# Nanobody substitutions against a TraR/DksA family regulator

The target was a TraR/DksA family transcriptional regulator from Gammaproteobacteria.

Target sequence: MVDRLDKLLTLKEELSARIAKINTELHNRRTSGKFSEQVVDRQNDDVLLNLKSEAEQELEQINHALTKIENSVYGICEKCHGKISSERLDAIPFAANCRNCFE

Starting nanobody, numbered sequentially: QVQLVESGGGSVQAGGSLRLSCAASGTSIEAYNWGWFRQAPGKEREGVAALNQALLKRYYADSVKGRFTVSLDNAKNTVYLQMNSLKPEDTALYYCAANPAVRLRVTLATQYDYWGQGTQVTVSA

The two are predicted to dock like this:
Amino acid sequence: MVDRLDKLLTLKEELSARIAKINTELHNRRTSGKFSEQVVDRQNDDVLLNLKSEAEQELEQINHALTKIENSVYGICEKCHGKISSERLDAIPFAANCRNCFE
Amino acid sequence: QVQLVESGGGSVQAGGSLRLSCAASGTSIEAYNWGWFRQAPGKEREGVAALNQALLKRYYADSVKGRFTVSLDNAKNTVYLQMNSLKPEDTALYYCAANPAVRLRVTLATQYDYWGQGTQVTVSA
Repeated sequence: MVDRLDKLLTLKEELSARIAKINTELHNRRTSGKFSEQVVDRQNDDVLLNLKSEAEQELEQINHALTKIENSVYGICEKCHGKISSERLDAIPFAANCRNCFE
Repeated sequence: QVQLVESGGGSVQAGGSLRLSCAASGTSIEAYNWGWFRQAPGKEREGVAALNQALLKRYYADSVKGRFTVSLDNAKNTVYLQMNSLKPEDTALYYCAANPAVRLRVTLATQYDYWGQGTQVTVSA
């Protein structure tokens, strides 16, 4: 439990920092605003927006897992209410469902 | 270090079946998401099938849906792609790929960190 909480908090910190760096980079590009409608600049913005969206989705999963800890339901599968294996939680601390509920 | 080795490719007539294997070493397959990609001569690499561990979800390209199935064998530390009802347009070099299981996106080649060398699949008319 404590080890999994520490892993979740570490992941949260890493993702939050990644999002902040991406936001800073997107802001710097807008303020430089030279405003070239150059294909290169748009391609780089699209890449950054996609990376940000992925990090935000992962952060949402982590926050959900932290809420489960607060509510004393961490490690309980949301579909079948059985236990999620220790091996699965080692690999994916925010896993919400057990492997038996695959698909 | 994670290493991936594909096998099971070969030549088959249209309508036939093949099963590709991706043997993983240096990790447990539960620690990664898995993708299968293919590249035909003169074309860009395209996603064929993927398996997201966190969401427990399989993804397939429209062109292979209903014909191909991705699966895992934890005991053998191996990922499979079962390919049924093969068509000449399935001819390609097939790759397996992996990214960490904590990542939620699995359908694009740019999302993958580790790649095998590929196994050739040739489907004759």

All structures and binding effects here were computed, not measured, and may be mistaken.

## CDR1, CDR2 and the target's C-terminal loop

The first candidate carried A31S/L51Q. Binder Ala31 in CDR1 had grazed target Ala91, and Leu51 in CDR2 had rested against target Phe102. The pair was predicted to strengthen binding and was carried forward. Ser31 and Gln51 kept the same contacts, while binder Glu30 gained packing with target Glu87 and binder Gln53 lost its hydrogen bond to target Arg99. These shifts did not clearly explain the gain.

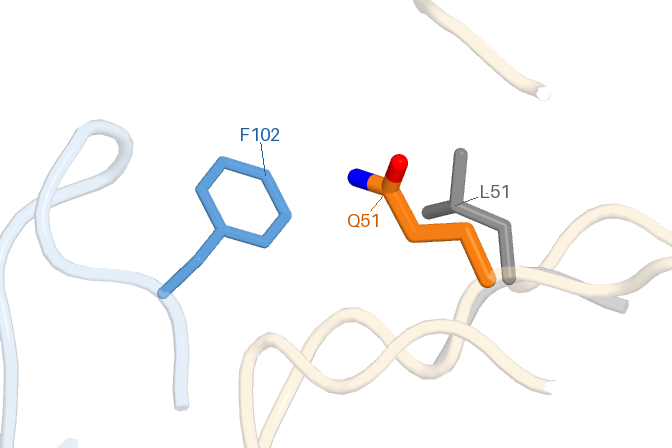
L51Q beside target Phe102, with the old side chain in gray, the new one in orange and the target in blue. Dashes in these pictures mark polar contacts in a single prediction; the text goes by what most predictions agree on, which may be fewer bonds.

Q53M/L56I changed CDR2. Binder Gln53 had made a backbone hydrogen bond to target Arg88. Leu56 had nestled among target Arg88, Asn97, Arg99 and Phe102, bonding backbone to backbone with Glu103. This candidate was inferior by the score to the best design so far. Met53 kept its backbone bond and Ile56 reached further along the target loop, but the Glu103 bond disappeared, as did the salt bridges of binder Arg103. The added packing probably could not repay those polar losses.

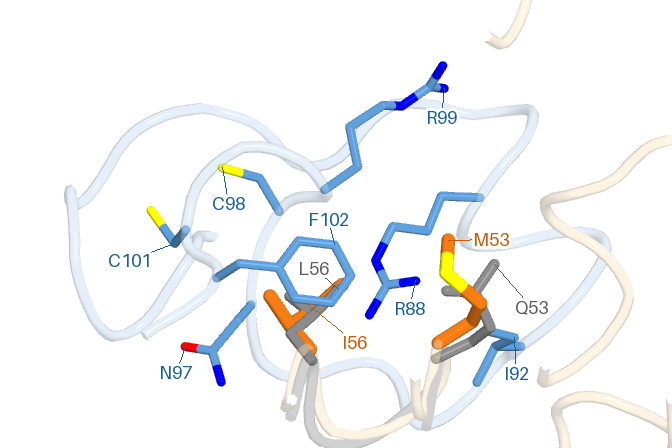
Q53M/L56I with target Arg88, Cys98, Cys101 and Phe102.

## CDR loops across the target's helix and loop

L56H/R105S replaced the same leucine along with Arg105 in CDR3, which had lain against target Glu54 and hydrogen-bonded to Ser53 and the Asn50 backbone. Predicted binding was about unchanged, and the pair was not kept. The nanobody shifted, leaving His56 touching only target Phe102, while binder Ser105 and Asn52 hydrogen-bonded to target Glu54. New bonds to the helix may have offset the lost loop contacts.

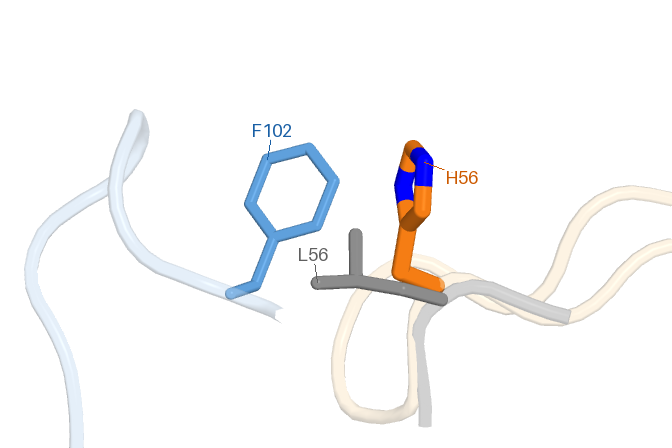
L56H beside target Phe102.

E30D/R103S altered charged residues on both sides of the interface. Binder Glu30 had formed a salt bridge with target Arg99, and binder Arg103 had paired with target Glu54 and Glu58. The substitutions were predicted to destabilize the complex severely, and no reliable binding arrangement emerged. Aspartate has less reach than glutamate and serine has no charge, so either could have broken an ion pair.

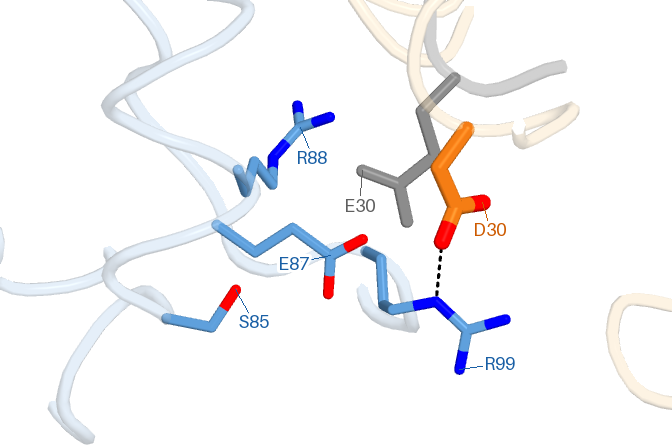
E30D with target Glu87, Arg88 and Arg99.

L55M/L56F/V102I exchanged hydrophobic side chains. Binder Leu55, next to the loop-binding Leu56, had brushed target Gln61 and Glu103, and Val102 in CDR3 had leaned on target Phe94. By the score, the candidate was far inferior. Ile102 added target Leu11 and Pro93, but Met55 had no lasting contact, and Phe56 lost target Asn97 and the Glu103 backbone bond. The aromatic ring may have fitted the loop less well than leucine.

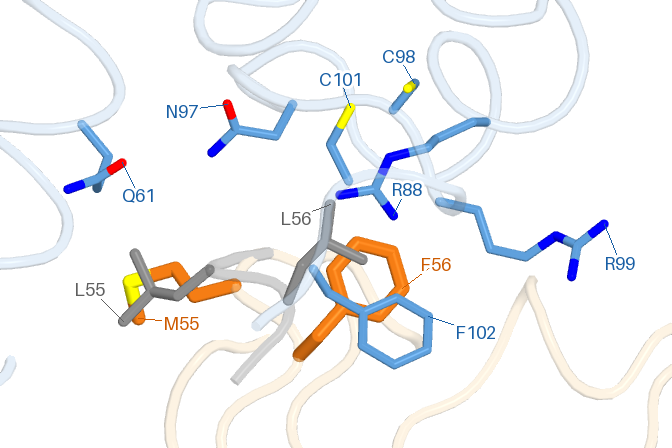
L55M/L56F with target Gln61, Arg88, Arg99 and Phe102.

A54G/L56W paired a still larger ring at position 56 with removal of the methyl group of binder Ala54, which had touched target Ile92 and Phe94 and made a backbone bond to Arg88. Binding was predicted to weaken sharply, and the nanobody could not be placed with confidence. Tryptophan may have crowded the target loop, while glycine may have loosened CDR2.

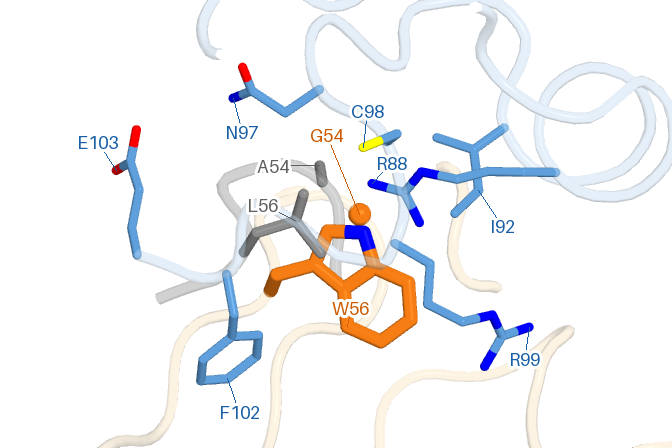
A54G/L56W with target Arg88, Ile92, Arg99 and Phe102.

L55F/R105L enlarged the peripheral binder Leu55 and replaced Arg105, the hydrogen-bond donor to target Asn50 and Ser53. The prediction was a much less stable complex. Phe55 settled against target Gln61, and Leu105 still touched target Glu54 but made no hydrogen bonds. A purely hydrocarbon side chain probably suited this polar stretch of helix poorly, although binder Leu56 also lost its contact with target Arg88.

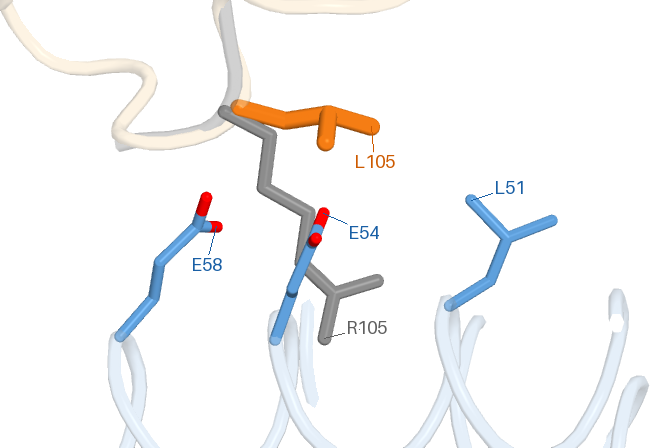
R105L with target Leu51, Glu54 and Glu58.

L56T/R58P/L104P spanned CDR2 and CDR3. Binder Arg58 had shared target Phe102 with Leu56, while Leu104 had lain across target Gln57, Glu58, Gln61 and Phe94, with a backbone hydrogen bond to Glu58. This candidate proved far inferior by the score and yielded no dependable pose. Proline restricts the backbone and lacks an amide hydrogen, so it could have distorted either loop or removed the Glu58 bond.

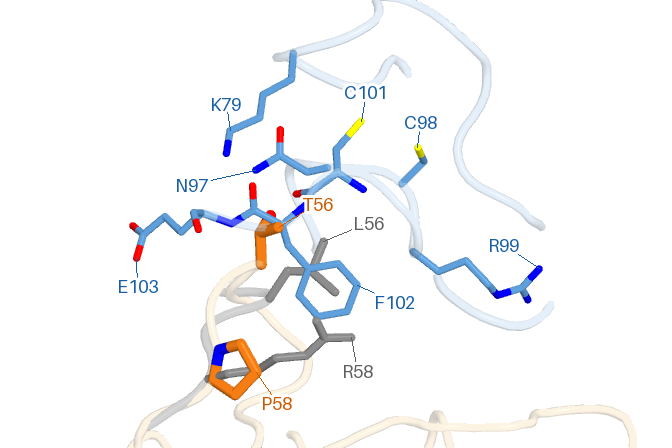
L56T/R58P with target Asn97, Arg99, Phe102 and Glu103.

## CDR3 at the acidic helix, with CDR2 alongside

L56I/R103H revisited isoleucine at the target loop and replaced the binder arginine that bridged target Glu54 and Glu58. It was predicted to weaken binding greatly. Ile56 retained only target Arg99, and His103 found no consistent partner. Histidine is shorter than arginine and mostly neutral, which likely made it a poor match for the glutamates, though CDR2 lost packing too.

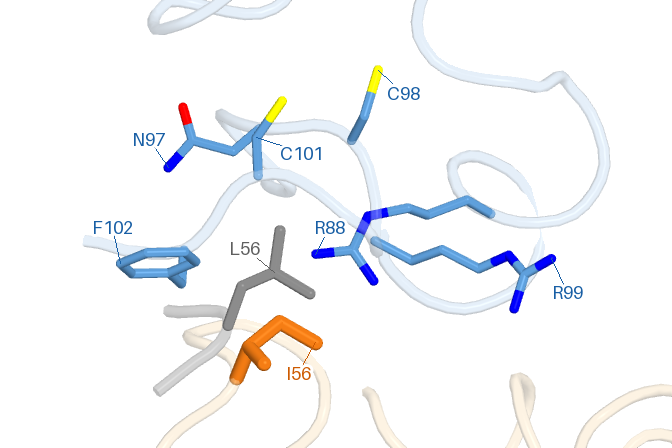
L56I with target Arg88, Asn97, Arg99 and Phe102.

Q51L/R103F restored the starting leucine where binder Gln51 had touched target Phe102, and put an aromatic ring in place of the salt-bridging Arg103. A large destabilization was predicted. Neither new side chain held on to the target, and binder Leu56 lost its backbone bond to target Glu103. Together with the serine and histidine variants, this suggested a need for positive charge at binder position 103, although none changed that position alone.

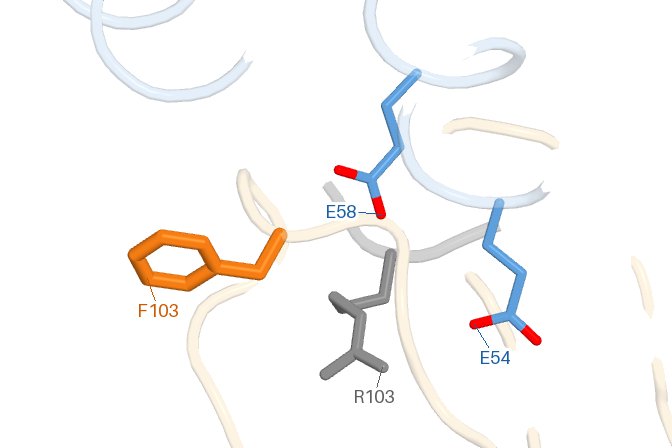
R103F with target Glu54 and Glu58.

K57H/R105Y removed positive charge from CDR2 and CDR3. Binder Lys57 had formed a salt bridge with target Glu103, and Arg105 had engaged target Asn50, Ser53 and Glu54. The candidate was superior by the score and became the best design so far. His57 only skimmed Glu103, but Tyr105 lay along target Asn50, Ser53, Glu54 and Gln57, hydrogen-bonding to Ser53 and Gln57 and making a backbone bond to Glu54. Unlike leucine, tyrosine combines a broad surface with a polar tip, which may have outweighed the lost salt bridge.

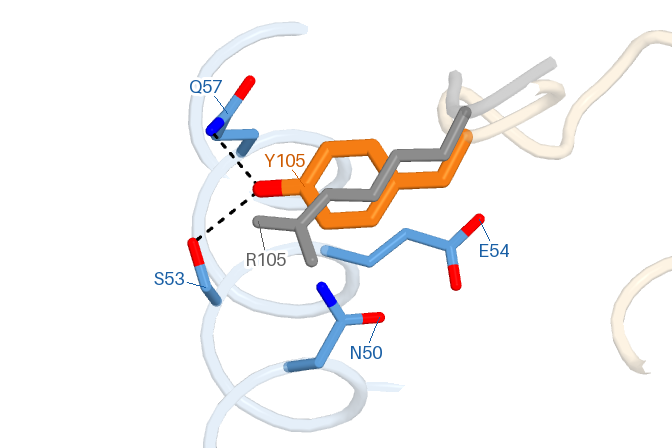
R105Y with target Asn50, Ser53, Glu54 and Gln57.

## The Phe102 patch and the Glu54 helix

On that background, L56Q/R58F changed binder Leu56 and Arg58, both of which had rested on target Phe102. The complex was predicted to be strongly destabilized, with no trustworthy pose to inspect. A polar amide may have been costly where leucine had been tucked against the loop, but its effect could not be separated from that of Phe58.

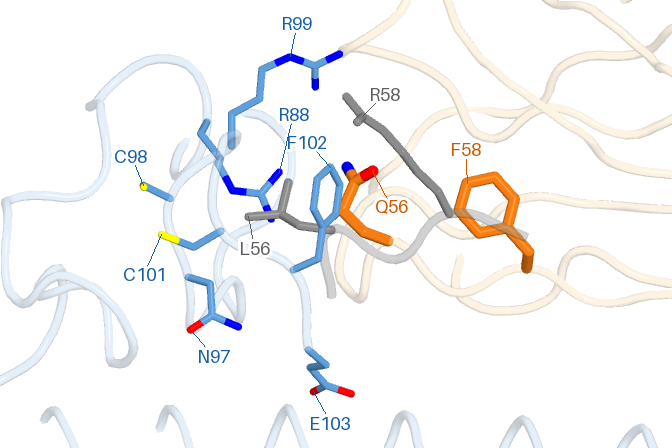
L56Q/R58F with target Arg88, Arg99, Phe102 and Glu103.

N99R/A101S/Y105R lay wholly in CDR3. Binder Asn99 had lacked a stable contact, Ala101 had touched target Ile92, and Tyr105 had covered the target helix from Asn50 to Gln57. Together the substitutions were predicted to strengthen binding, and all were carried forward. The binder's new Arg99 formed a salt bridge with target Glu54, Ser101 stayed on Ile92, and Arg105 regained its bonds to Asn50 and Ser53. Binder Glu30 also gained a salt bridge with target Arg88. More positive charge facing the acidic helix was a plausible reason for the gain.

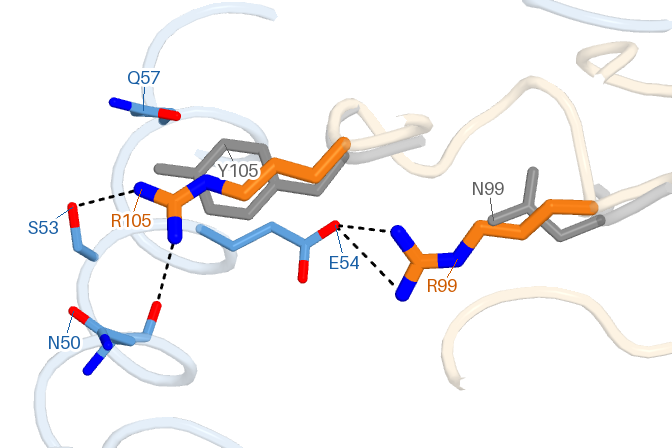
N99R/Y105R with target Asn50, Ser53, Glu54 and Gln57.

## Charged contacts and the Ile92–Phe94 patch

E30G/S101N/V102T removed the binder glutamate that paired with target Arg88 and Arg99, and changed the residues resting on target Ile92 and Phe94. The result was far inferior by the score, and its placement was uncertain. Glycine cannot keep those salt bridges, and threonine would bring a hydroxyl to a hydrophobic contact, so both may have contributed.

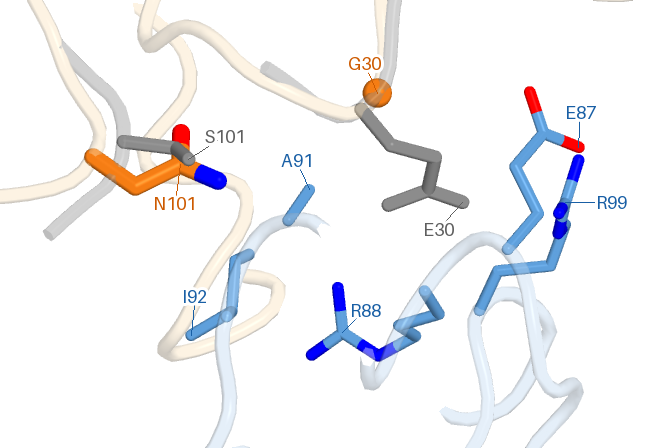
E30G/S101N with target Arg88, Ile92 and Arg99.

L56W/R99S/R105K changed binder Leu56 at the target loop, binder Arg99 opposite target Glu54, and binder Arg105 beside target Asn50 and Ser53. Much weaker binding was predicted, and no convincing complex formed. Tryptophan may again have been too bulky. Serine also gave up a charge, and lysine, though positive, offers less scope for hydrogen bonding than arginine.

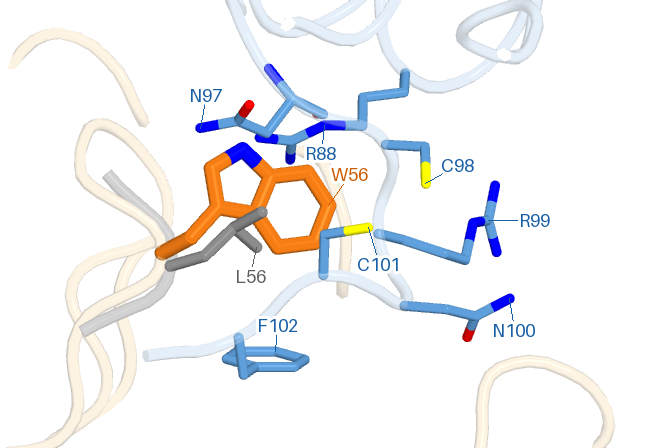
L56W with target Arg88, Asn97, Arg99 and Phe102.

H57K/V102I involved binder His57, by then packed against target Glu103, and Val102 on target Phe94. The candidate was about level by the score, so the best design so far stood. Both new residues kept the same partners, and binder Ala54 regained contact with target Ile92. Isoleucine thus appeared tolerable at position 102, pointing to the CDR2 changes as the likelier problem in L55M/L56F/V102I.

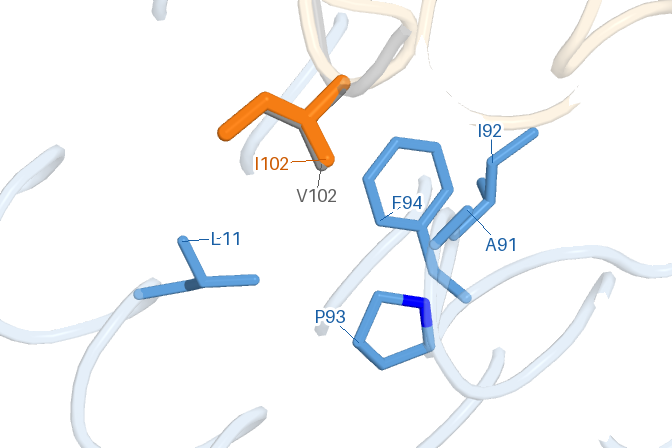
V102I with target Leu11, Pro93 and Phe94.

H57K/T107G combined the same change beside target Glu103 with glycine at binder Thr107, a CDR3 residue with no persistent target contact. It was predicted to destabilize the complex greatly. The nanobody moved: Lys57 hydrogen-bonded to target Gln57, Gly107 grazed target Leu51, and binder Val102 left target Phe94. Since Lys57 had been tolerated before, glycine was the likelier cause, perhaps because Thr107 had supported the shape of CDR3.

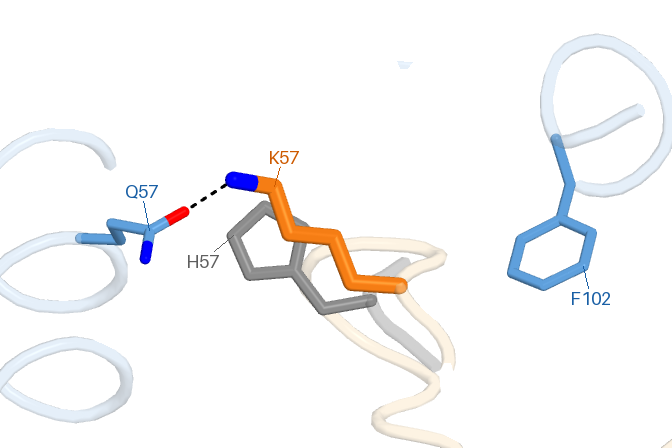
H57K with target Gln57 and Phe102.

V102I/L104D changed binder residues that both touched target Phe94, with Leu104 also contacting target Gln57 and Glu58. Predicted binding weakened steeply, and no pose could be assigned reliably. As Ile102 had been tolerated, aspartate was the probable cause, because it would put a negative charge beside target Glu58 and remove hydrophobic cover from Phe94.

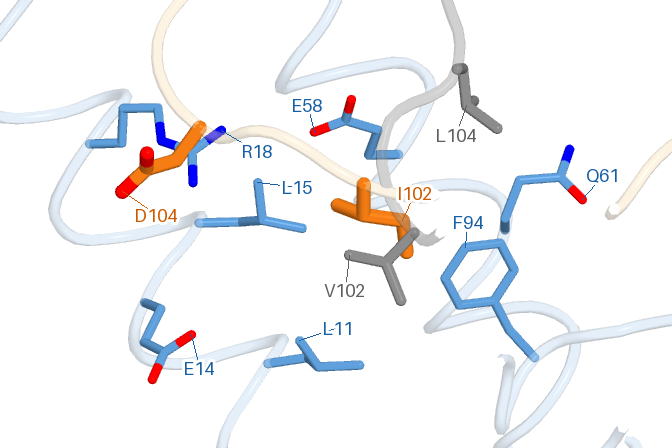
V102I/L104D with target Glu58, Gln61 and Phe94.

## The whole interface

The best design overall came from the N99R/A101S/Y105R candidate. It differed from the start by A31S/L51Q/K57H/N99R/A101S, with position 105 back at arginine. It was far superior to the start by the score, and its interface was predicted with confidence.

Final sequence: QVQLVESGGGSVQAGGSLRLSCAASGTSIESYNWGWFRQAPGKEREGVAAQNQALLHRYYADSVKGRFTVSLDNAKNTVYLQMNSLKPEDTALYYCAARPSVRLRVTLATQYDYWGQGTQVTVSA

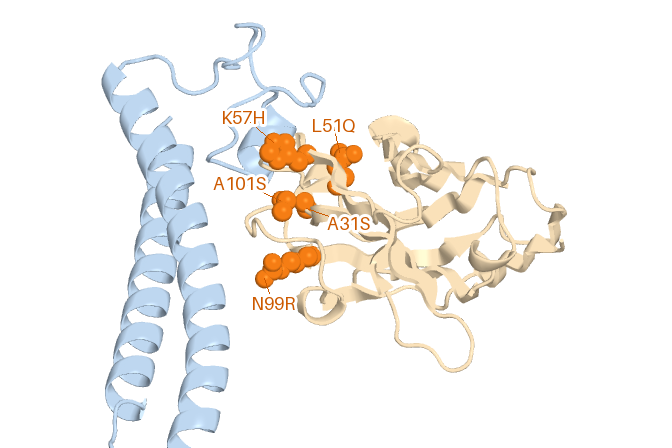
The final complex, with the target in pale blue, the binder in pale orange and side chains that differ from the start as orange spheres.

The predictions favored a binder that matched the target's charges on either side of a hydrophobic patch. At the acidic helix, that meant arginines at binder positions 99 and 103 facing target Glu54, with Arg103 also reaching Glu58, and a hydrogen-bonding side chain such as arginine or tyrosine at 105. On the other side, they favored glutamate at binder position 30 against target Arg88 and Arg99. Target Phe94 was best covered by leucine at 104 and valine or isoleucine at 102, with small residues at 54 and 101 nearby. The C-terminal loop was best served by leucine at 56, with binder Gln51 and Arg58 joining it on target Phe102.

The predictions disfavored candidates that removed the charge at binder position 30 or 103, put aspartate at 104 or leucine at 105, or introduced glycine or proline into the binding loops. No candidate that replaced Leu56 came out ahead. Because substitutions were always tested in combination, these preferences for single positions remained inferences.